Thioredoxin domain-containing protein and a helical minibinder: replacements at the interface, worked one by one

The target is a thioredoxin domain-containing protein, shown here as a sequence that may be one domain of it.

Target sequence: MKYLVTTLLFLLSTASTTIPNLEERPNLCNDDICVIQFNAGFNAANEVKWLNNLTDCSTATVDIMEDPSLPQDYKIVVVPTILILEDGAEVARFQANIMMSMEATQQEVQESIDEIIMSKF

Starting binder, the first template: SHKALEILERIMDILFEELDERGEDKVLEELQKLWDKFVKDHKEPSVKDVMDFLEEVEDLFEDNDLDELVEFIRKSMKFVKHLFKDEDESDNN

Structure prediction before any mutation:
């Protein structure tokens, strides 16, 4: 038996929460599609370097140790974590492995952005 | 704190998936027992309750020589403590 049952339900119940704290940080998300890397100073060596190569989105990096409100609201538990937000609402996430290194590639994240854009049409 | 519980639930998802990928079926079963007991015993756990549970999980992984998971749990505990520092101080006082 797989042991993932109870936690999957909470992703759906909190997805409708447009996070008010983004309104207080206008420089963080400037476009309809916003890609945020959550990382920490202790994990700087594993920071995703290709974030700014992504297209059709705004990008930002948040230090979870400097700003705990966003990590709490988006339930960030491992760094780096990349969120894709559409109008402030989480529509995708890519989490690091337990060694705190991102396995998702630029291509995988960009394909997710492109799919979100294509679904609007 | 319900936010601390939600963070813990995501940590548990990561741990269950990792143990399954490694084929650590016995440890996975023991972790499930710890989790079921915790959820039954705590409807709205404090940050301290979450930290105490993570210590139990750390001990489980140490007893089974899962060093990478031990390090992950230690980092997770430091992260939770920092993230909920104000709540932890309130609950402990």
């Amino acid at each position: 038996m797989k042991y993932l049952v109870t936690t999957l339900l909470f992703l759906l119940s909190t997805a409708s929460t447009t996070i008010p704290n983004l309104e207080e940080r206008p420089n963080l998300c400037n476009d309809d599609i916003c890609v945020i890397q959550f990382n920490a100073g202790f994990n700087a060596a594993n920071e995703v370097k290709w974030l700014n190569n992504l297209t059709d989105c705004s990008t930002a990096t948040v230090d979870i140790m400097e700003d705990p409100s966003l990590p709490q609201d988006y339930k960030i538990v491992v760094v780096p974590t990349i969120l894709i937000l559409e109008d402030g609402a989480e529509v995708a996430r890519f989490q690091a492995n337990i060694m705190m290194s991102m396995e998702a590639t630029q291509q995988e994240v960009q394909e997710s952005i492109d799919e979100i854009i294509m679904s609007k049409f | 704190s319900h936010k601390a519980l939600e963070i813990l639930e995501r940590i548990m998802d990561i741990l269950f998936e990792e143990l399954d990928e490694r084929g650590e079926d016995k440890v996975l079963e023991e972790l499930q027992k710890l989790w079921d007991k915790f959820v039954k015993d705590h409807k709205e756990p404090s940050v301290k309750d979450v930290m105490d549970f993570l210590e139990e999980v750390e001990d489980l992984f140490e007893d089974n020589d899962l060093d990478e998971l031990v390090e992950f749990i230690r980092k997770s505990m430091k992260f939770v403590k920092h993230l909920f520092k104000d709540e932890d101080e309130s609950d402990n006082n």

Every structure and every verdict on binding below is a prediction computed from a modelled interface, not a laboratory measurement.

Should I expect Ile7 to Val, Glu18 to Leu and Arg22 to Gln, all in the binder's helix 1, to leave binding to the target intact, or change it?

Prediction: Change it, for the worse; the template stays. In the template, binder Ile7 lies against the target's Lys75 and Val77, Glu18 lies against Ile98, and Arg22 only grazes Ile98. The model finds no reliable placement for the variant, so its contacts can't be compared. Val is smaller than Ile and may fill less space, but the three replacements came together and none can be singled out.

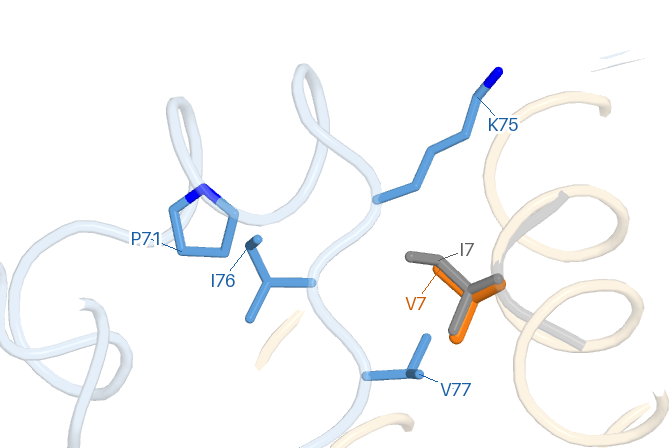
Binder Ile7 to Val, with the variant laid onto the earlier design's pose: old side chain gray, new one orange, target residues Pro71, Lys75, Ile76 and Val77 blue. These views use one predicted model apiece and draw its polar contacts as dashes; the text goes by what most predictions agree on, which may be fewer bonds.

Does a variant with Ile7 to Trp in helix 1, and Leu69 to Phe and Phe79 to Met in helix 4, render the binder less effective at binding the target?

Prediction: No, far more effective; this variant becomes the template. Met79 now touches the target's Phe42, Ile64, Val77, Val78 and Val79, where Phe79 met Ile64, Ile76 and Val77. Trp7 keeps Val77 but leaves Lys75, and Phe69 stays on Ile98. The whole pose shifts: binder Lys75 and Lys78 reach Phe42, while Lys3 loses its salt bridge with Asp73. A flexible Met probably suits this greasy patch, though the gain belongs to the set.

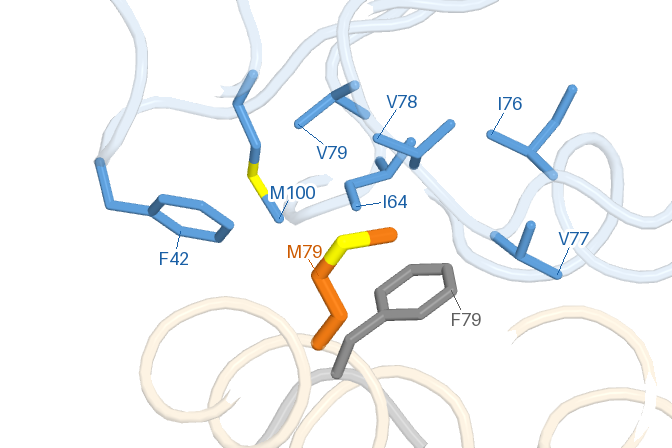
Binder Phe79 to Met, with target residues Phe42, Ile64, Ile76, Val77, Val78, Val79 and Met100.

What do Glu18 to Gln in helix 1 and Phe72 to His in helix 4 do to affinity for the target?

Prediction: They leave it about unchanged, and the template stays. Gln18 rests on the target's Ile98 just as Glu18 did, without the negative charge. His72 keeps Phe72's contacts with Ile98 and Met100 and adds a hydrogen bond to the backbone of Ile98. Trp7 also gains one to the backbone of Ile76. The new polar contacts may be offset by His being less greasy than Phe.

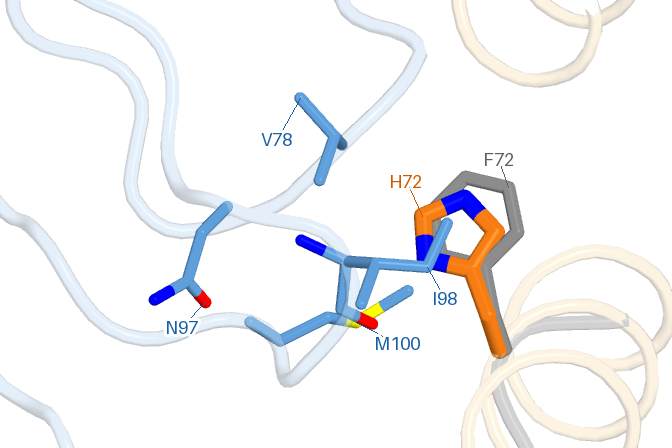
Binder Phe72 to His, with the old binder laid onto the new pose, and target residues Val78, Asn97, Ile98 and Met100.

Would a variant with His2 to Glu in helix 1, and His82 to Gln and Leu83 to Ile in helix 4, be preferred over the template for engaging the target?

Prediction: No; neither is expected to bind better, and the template stays. Residue 2 has no steady contact with the target before or after. Gln82 keeps everything His82 did: hydrogen bonds to the backbone of Ile64 and Met65, and contact with Met65. Ile83 keeps Pro71 and gains contact with Gln72, but loses Pro68 and the hydrogen bond from the binder's own backbone to Gln72. Like has largely replaced like, polar for polar and greasy for greasy, which fits the small effect.

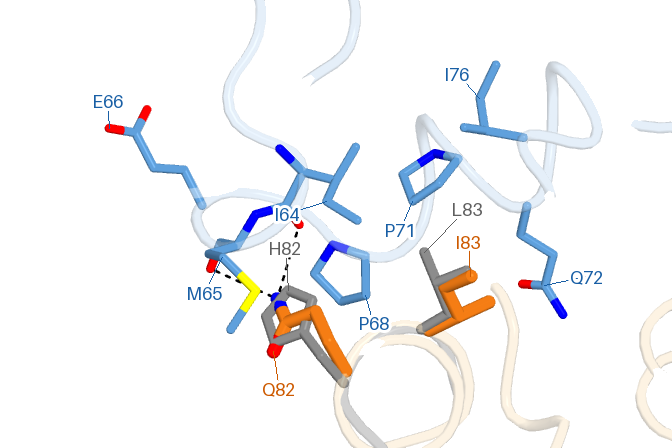
Binder Leu83 to Ile and His82 to Gln, with the old binder laid onto the new pose, and target residues Ile64, Met65, Glu66, Pro68, Pro71, Gln72 and Ile76.

What is the best estimate for Met79 to Ile and Leu83 to Arg, both in helix 4: is binding to the target strengthened, weakened or preserved?

Prediction: Weakened, by this estimate; the template stays. Ile79 holds the target's Phe42 and Ile64 but loses Val77, Val78 and Val79. Arg83 gives up Leu83's greasy contacts with Pro68 and Pro71 for hydrogen bonds to the backbone of Pro71 and Ile76. Binder Lys75 gains a hydrogen bond to Asn43. The shorter side chain at 79 probably costs greasy contact, but the charge placed at 83 may matter as much.

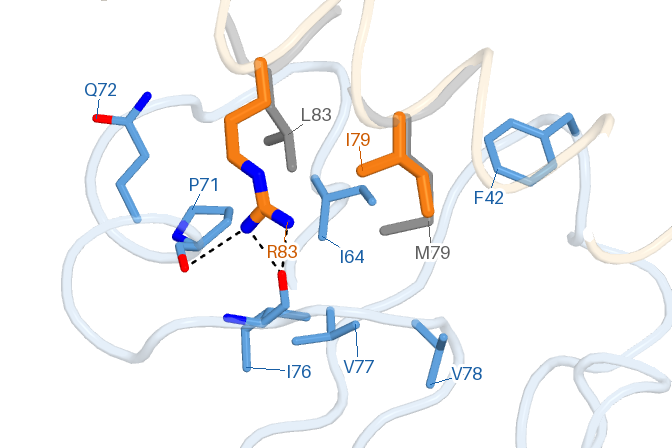
Binder Met79 to Ile and Leu83 to Arg, with target residues Phe42, Ile64, Pro71, Gln72, Ile76, Val77 and Val78.

Should I expect Arg22 to Val in helix 1, with Met79 to Phe and His82 to Lys in helix 4, to leave binding to the target intact, or change it?

Prediction: Change it, for the worse; the template stays. Phe79 touches the target's Ile64, Ile76, Val77, Val78 and Val79 but no longer Phe42. Lys82 still lies against Met65 but makes neither of His82's hydrogen bonds to the backbone of Ile64 and Met65. Val22 loses the slight touch on Ile98. Several contacts appear elsewhere, including a hydrogen bond from binder Lys75 to Asn43, yet the prediction falls. The lost hydrogen bonds are a likely part of the cost, not a proven one.

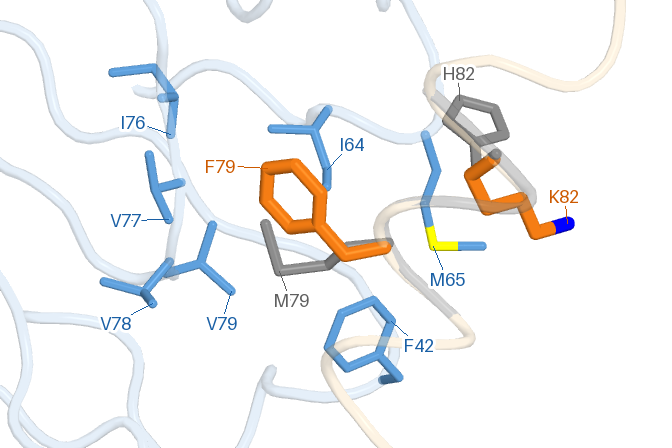
Binder Met79 to Phe and His82 to Lys, with the old binder laid onto the new pose, and target residues Phe42, Ile64, Met65, Ile76, Val77, Val78 and Val79.

Does a variant with His82 to Asn and Leu83 to Met, neighbors in helix 4, render the binder less effective at binding the target?

Prediction: No, more effective; this variant becomes the template. Asn82 keeps the hydrogen bond to the backbone of the target's Met65 and the contact with that residue, but drops the one to Ile64. Met83 trades Pro68 for Gln72, keeps Pro71, and its backbone still hydrogen-bonds to Gln72. Met79 loses Val78. A small neutral polar side chain beside a flexible greasy one seems to suit this edge, but the two replacements aren't separated.

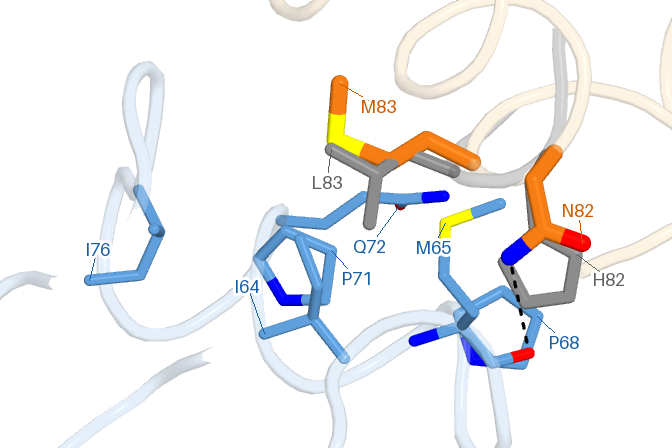
Binder Leu83 to Met and His82 to Asn, with the old binder laid onto the new pose, and target residues Ile64, Met65, Pro68, Pro71, Gln72 and Ile76.

What do Arg10 to His in helix 1, and Phe84 to Leu and Lys85 to His in helix 4, do to affinity for the target?

Prediction: They lower it by a large margin, and the template stays. Arg10 touches the target's Lys75 and Val77 despite sitting near the like charges of Lys75 and Arg93; His10 keeps only Val77. Leu84 just brushes Gln72, where Phe84 rested on it, and His85 loses a faint touch on Pro68. Some contacts are gained, such as Asn82 bonding to the backbone of Ile64. The listed losses look too modest to explain so large a drop.

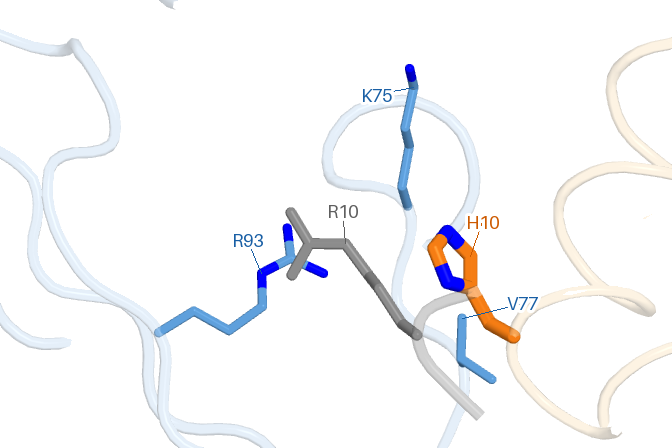
Binder Arg10 to His, with target residues Lys75, Val77 and Arg93.

Would a variant with Lys75 to Arg and Asn82 to Leu, both in helix 4, be preferred over the template for engaging the target?

Prediction: No, the template is expected to bind far better, and it stays. Arg75 keeps its positive charge and its contacts with the target's Phe42 and Met100, and adds a hydrogen bond to Asn43. Leu82 touches Ile64, Met65 and Pro68 but can't make Asn82's side-chain hydrogen bond to the backbone of Met65. That loss is the likelier cause, since the contacts at 75 are all kept.

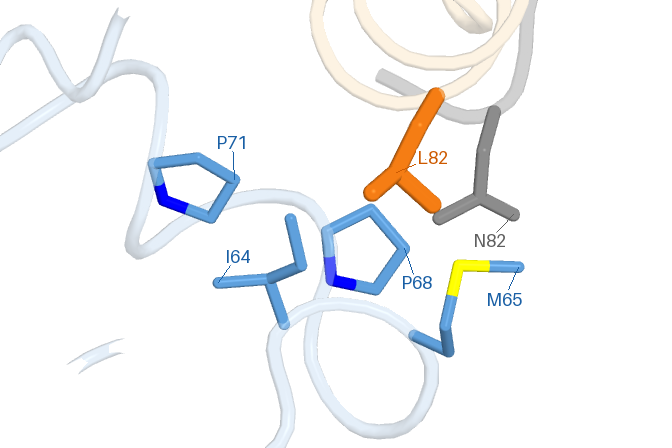
Binder Asn82 to Leu, with target residues Ile64, Met65, Pro68 and Pro71.

What is the best estimate for Arg10 to Gln in helix 1 and Phe72 to Trp in helix 4: is binding to the target strengthened, weakened or preserved?

Prediction: Weakened, by this estimate; the template stays. Gln10 removes a positive charge from near the target's Lys75 and Arg93, but keeps only Val77 of Arg10's two contacts. Trp72 holds Ile98 and Met100 and loses Val78. The bulkier ring may fit less well here, though the change at 10 could share the blame.

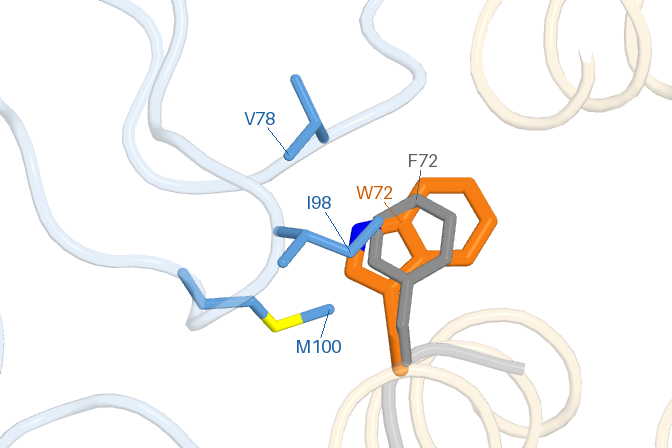
Binder Phe72 to Trp, with target residues Val78, Ile98 and Met100.

Should I expect Asn82 to Asp in helix 4 and Asn93 to Ser in the binder's end loop to leave binding to the target intact, or change it?

Prediction: Change it, much for the worse; the template stays. Residue 93 has no steady contact with the target either way, so the replacement at 82 is the likelier cause. Asp82 still touches Met65 and adds Pro68, but the hydrogen bond to the backbone of Met65 is gone. Asp is close to Asn in size but carries a negative charge, which this spot seems not to welcome.

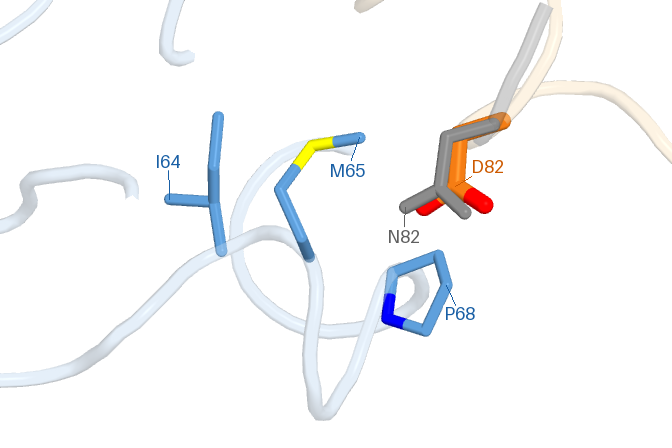
Binder Asn82 to Asp, with target residues Ile64, Met65 and Pro68.

Does a variant with Glu18 to Ile in helix 1, Asp36 to Gln in helix 2 and Lys85 to Val in helix 4 render the binder less effective at binding the target?

Prediction: Yes, far less effective; the template stays. Ile18 rests on the target's Ile98 as Glu18 did. Residue 36 has no steady contact before or after, and Val85 loses only a faint touch on Pro68. Lys3 even gains a hydrogen bond to Gln72. The contacts don't explain the size of this drop.

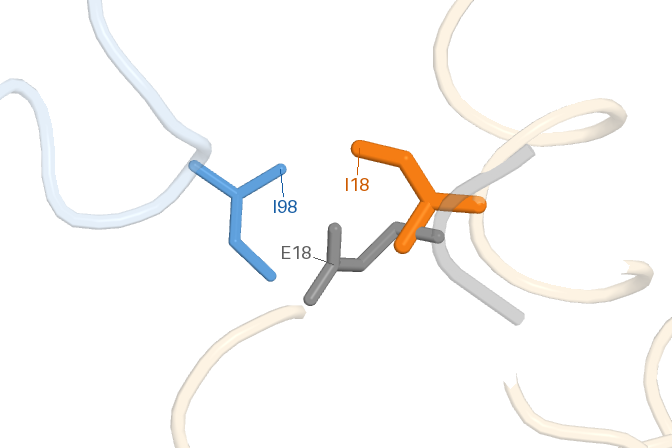
Binder Glu18 to Ile, with target residue Ile98.

What do Arg10 to Asp in helix 1 and Met83 to Ile in helix 4 do to affinity for the target?

Prediction: They leave it about unchanged, and the template stays. Asp10 reverses the charge near the target's Lys75 and Arg93, ending the like-charge clash, but is shorter and touches only Val77. Ile83 keeps all of Met83's contacts: Pro71, Gln72 and the backbone hydrogen bond to Gln72. Relief of charge and loss of contact at 10 may roughly cancel.

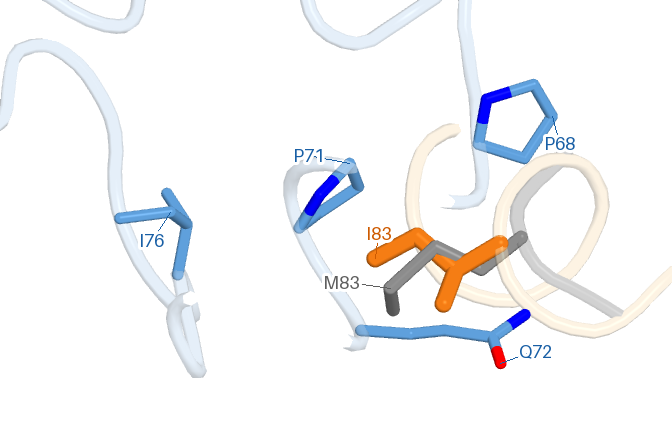
Binder Met83 to Ile, with the old binder laid onto the new pose, and target residues Pro68, Pro71, Gln72 and Ile76.

Would a variant with Arg22 to Asp in helix 1 and Phe72 to Asn in helix 4 be preferred over the template for engaging the target?

Prediction: No, the template is expected to bind far better, and it stays. Phe72 lies against the target's Val78, Ile98 and Met100; Asn72 leaves all three and touches only Met99. Asp22 loses Arg22's slight touch on Ile98. A small polar side chain can't fill the place of an aromatic ring among greasy residues, which is probably the main cost.

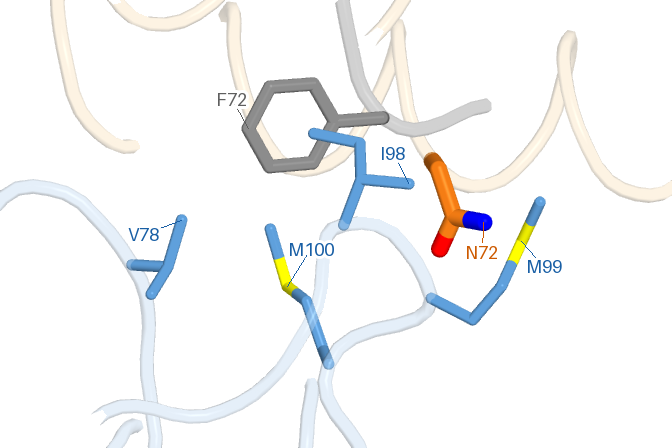
Binder Phe72 to Asn, with target residues Val78, Ile98, Met99 and Met100.

What is the best estimate for Phe69 to Trp, Asn82 to Ile and Phe84 to Ser, all in helix 4: is binding to the target strengthened, weakened or preserved?

Prediction: Weakened, by this estimate; the template stays. Trp69 stays on the target's Ile98. Ile82 touches Ile64 and Met65 but, having no polar group, loses the hydrogen bond to the backbone of Met65. Ser84 only skims Gln72, and Met79 loses Val77. New hydrogen bonds from Lys3, Trp7 and Lys75 don't rescue the prediction. The loss at 82 is a plausible cause, but not an isolated one.

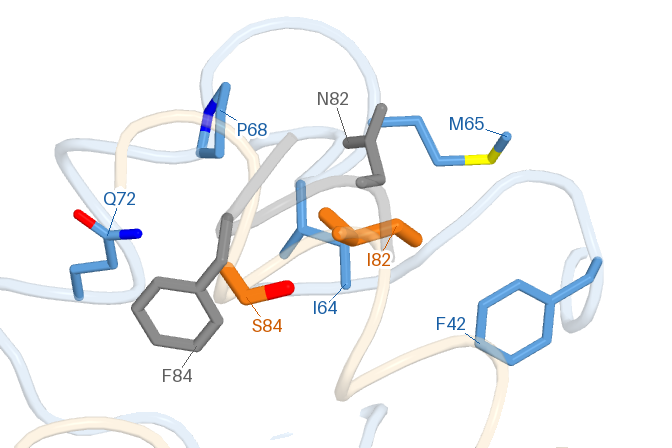
Binder Asn82 to Ile and Phe84 to Ser, with target residues Phe42, Ile64, Met65, Pro68 and Gln72.

Should I expect Trp7 to Ile and Ile11 to Thr, both in helix 1, to leave binding to the target intact, or change it?

Prediction: Change it, for the better; this variant becomes the template. Ile7 touches both Lys75 and Val77 of the target, where Trp7 met only Val77. Thr11 merely grazes Val77, which Ile11 lay against. Elsewhere, Lys3 gains contact and a hydrogen bond with Gln72, and Ile14 settles on Val78. The compact greasy side chain at 7 seems to fit well, though the share owed to Thr11 is unknown.

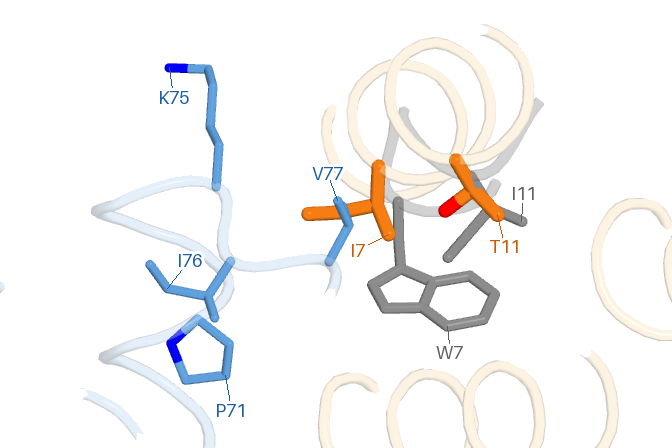
Binder Trp7 to Ile and Ile11 to Thr, with target residues Pro71, Lys75, Ile76 and Val77.

That last variant is the best design overall, predicted to bind far better than the starting binder. It differs from the start by Thr11, Phe69, Met79, Asn82 and Met83; position 7 is Ile again.

Final binder: SHKALEILERTMDILFEELDERGEDKVLEELQKLWDKFVKDHKEPSVKDVMDFLEEVEDLFEDNDLDEFVEFIRKSMKMVKNMFKDEDESDNN

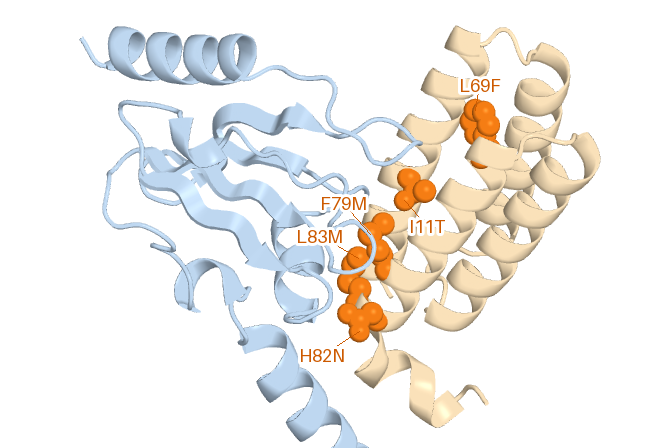
The whole final complex, target pale blue and binder pale orange, with the side chains that differ from the start as orange spheres.

What does this target want from a binder? The predictions favor two helices laid over a mostly greasy surface. In helix 4, position 72 calls for a ring that reaches the target's Ile98 and Met100: Phe serves well, His came out about level, and the variants with Trp and Asn fell, Asn's by far. Position 79 favors Met, which spans Phe42, Ile64 and the nearby valines; variants with Ile or Phe there did worse, always alongside other changes.

Position 82 gives the most consistent lesson. It wants a neutral polar side chain that hydrogen-bonds to the backbone of Met65. Asn, Gln and His keep that bond, while the variants with Lys, Leu, Asp and Ile lose it and are all predicted to be weaker. Next to it, position 83 accepts Met, Leu or Ile against Pro71, and the one variant with Arg fell.

In helix 1, position 7 wants a greasy side chain against Val77, with Ile in the best design. Position 10 is less clear: Arg sits near like charges, yet the variants with His and Gln fell and the one with Asp held level. Position 18 is also unsettled, because contact with Ile98 survived in variants with quite different outcomes.

What to avoid, then, is a charged or purely greasy side chain at 82, a small polar one at 72, and a charge at 83. Most replacements were modelled in groups, so these are leanings to test one at a time, and only an experiment can show whether the final design binds.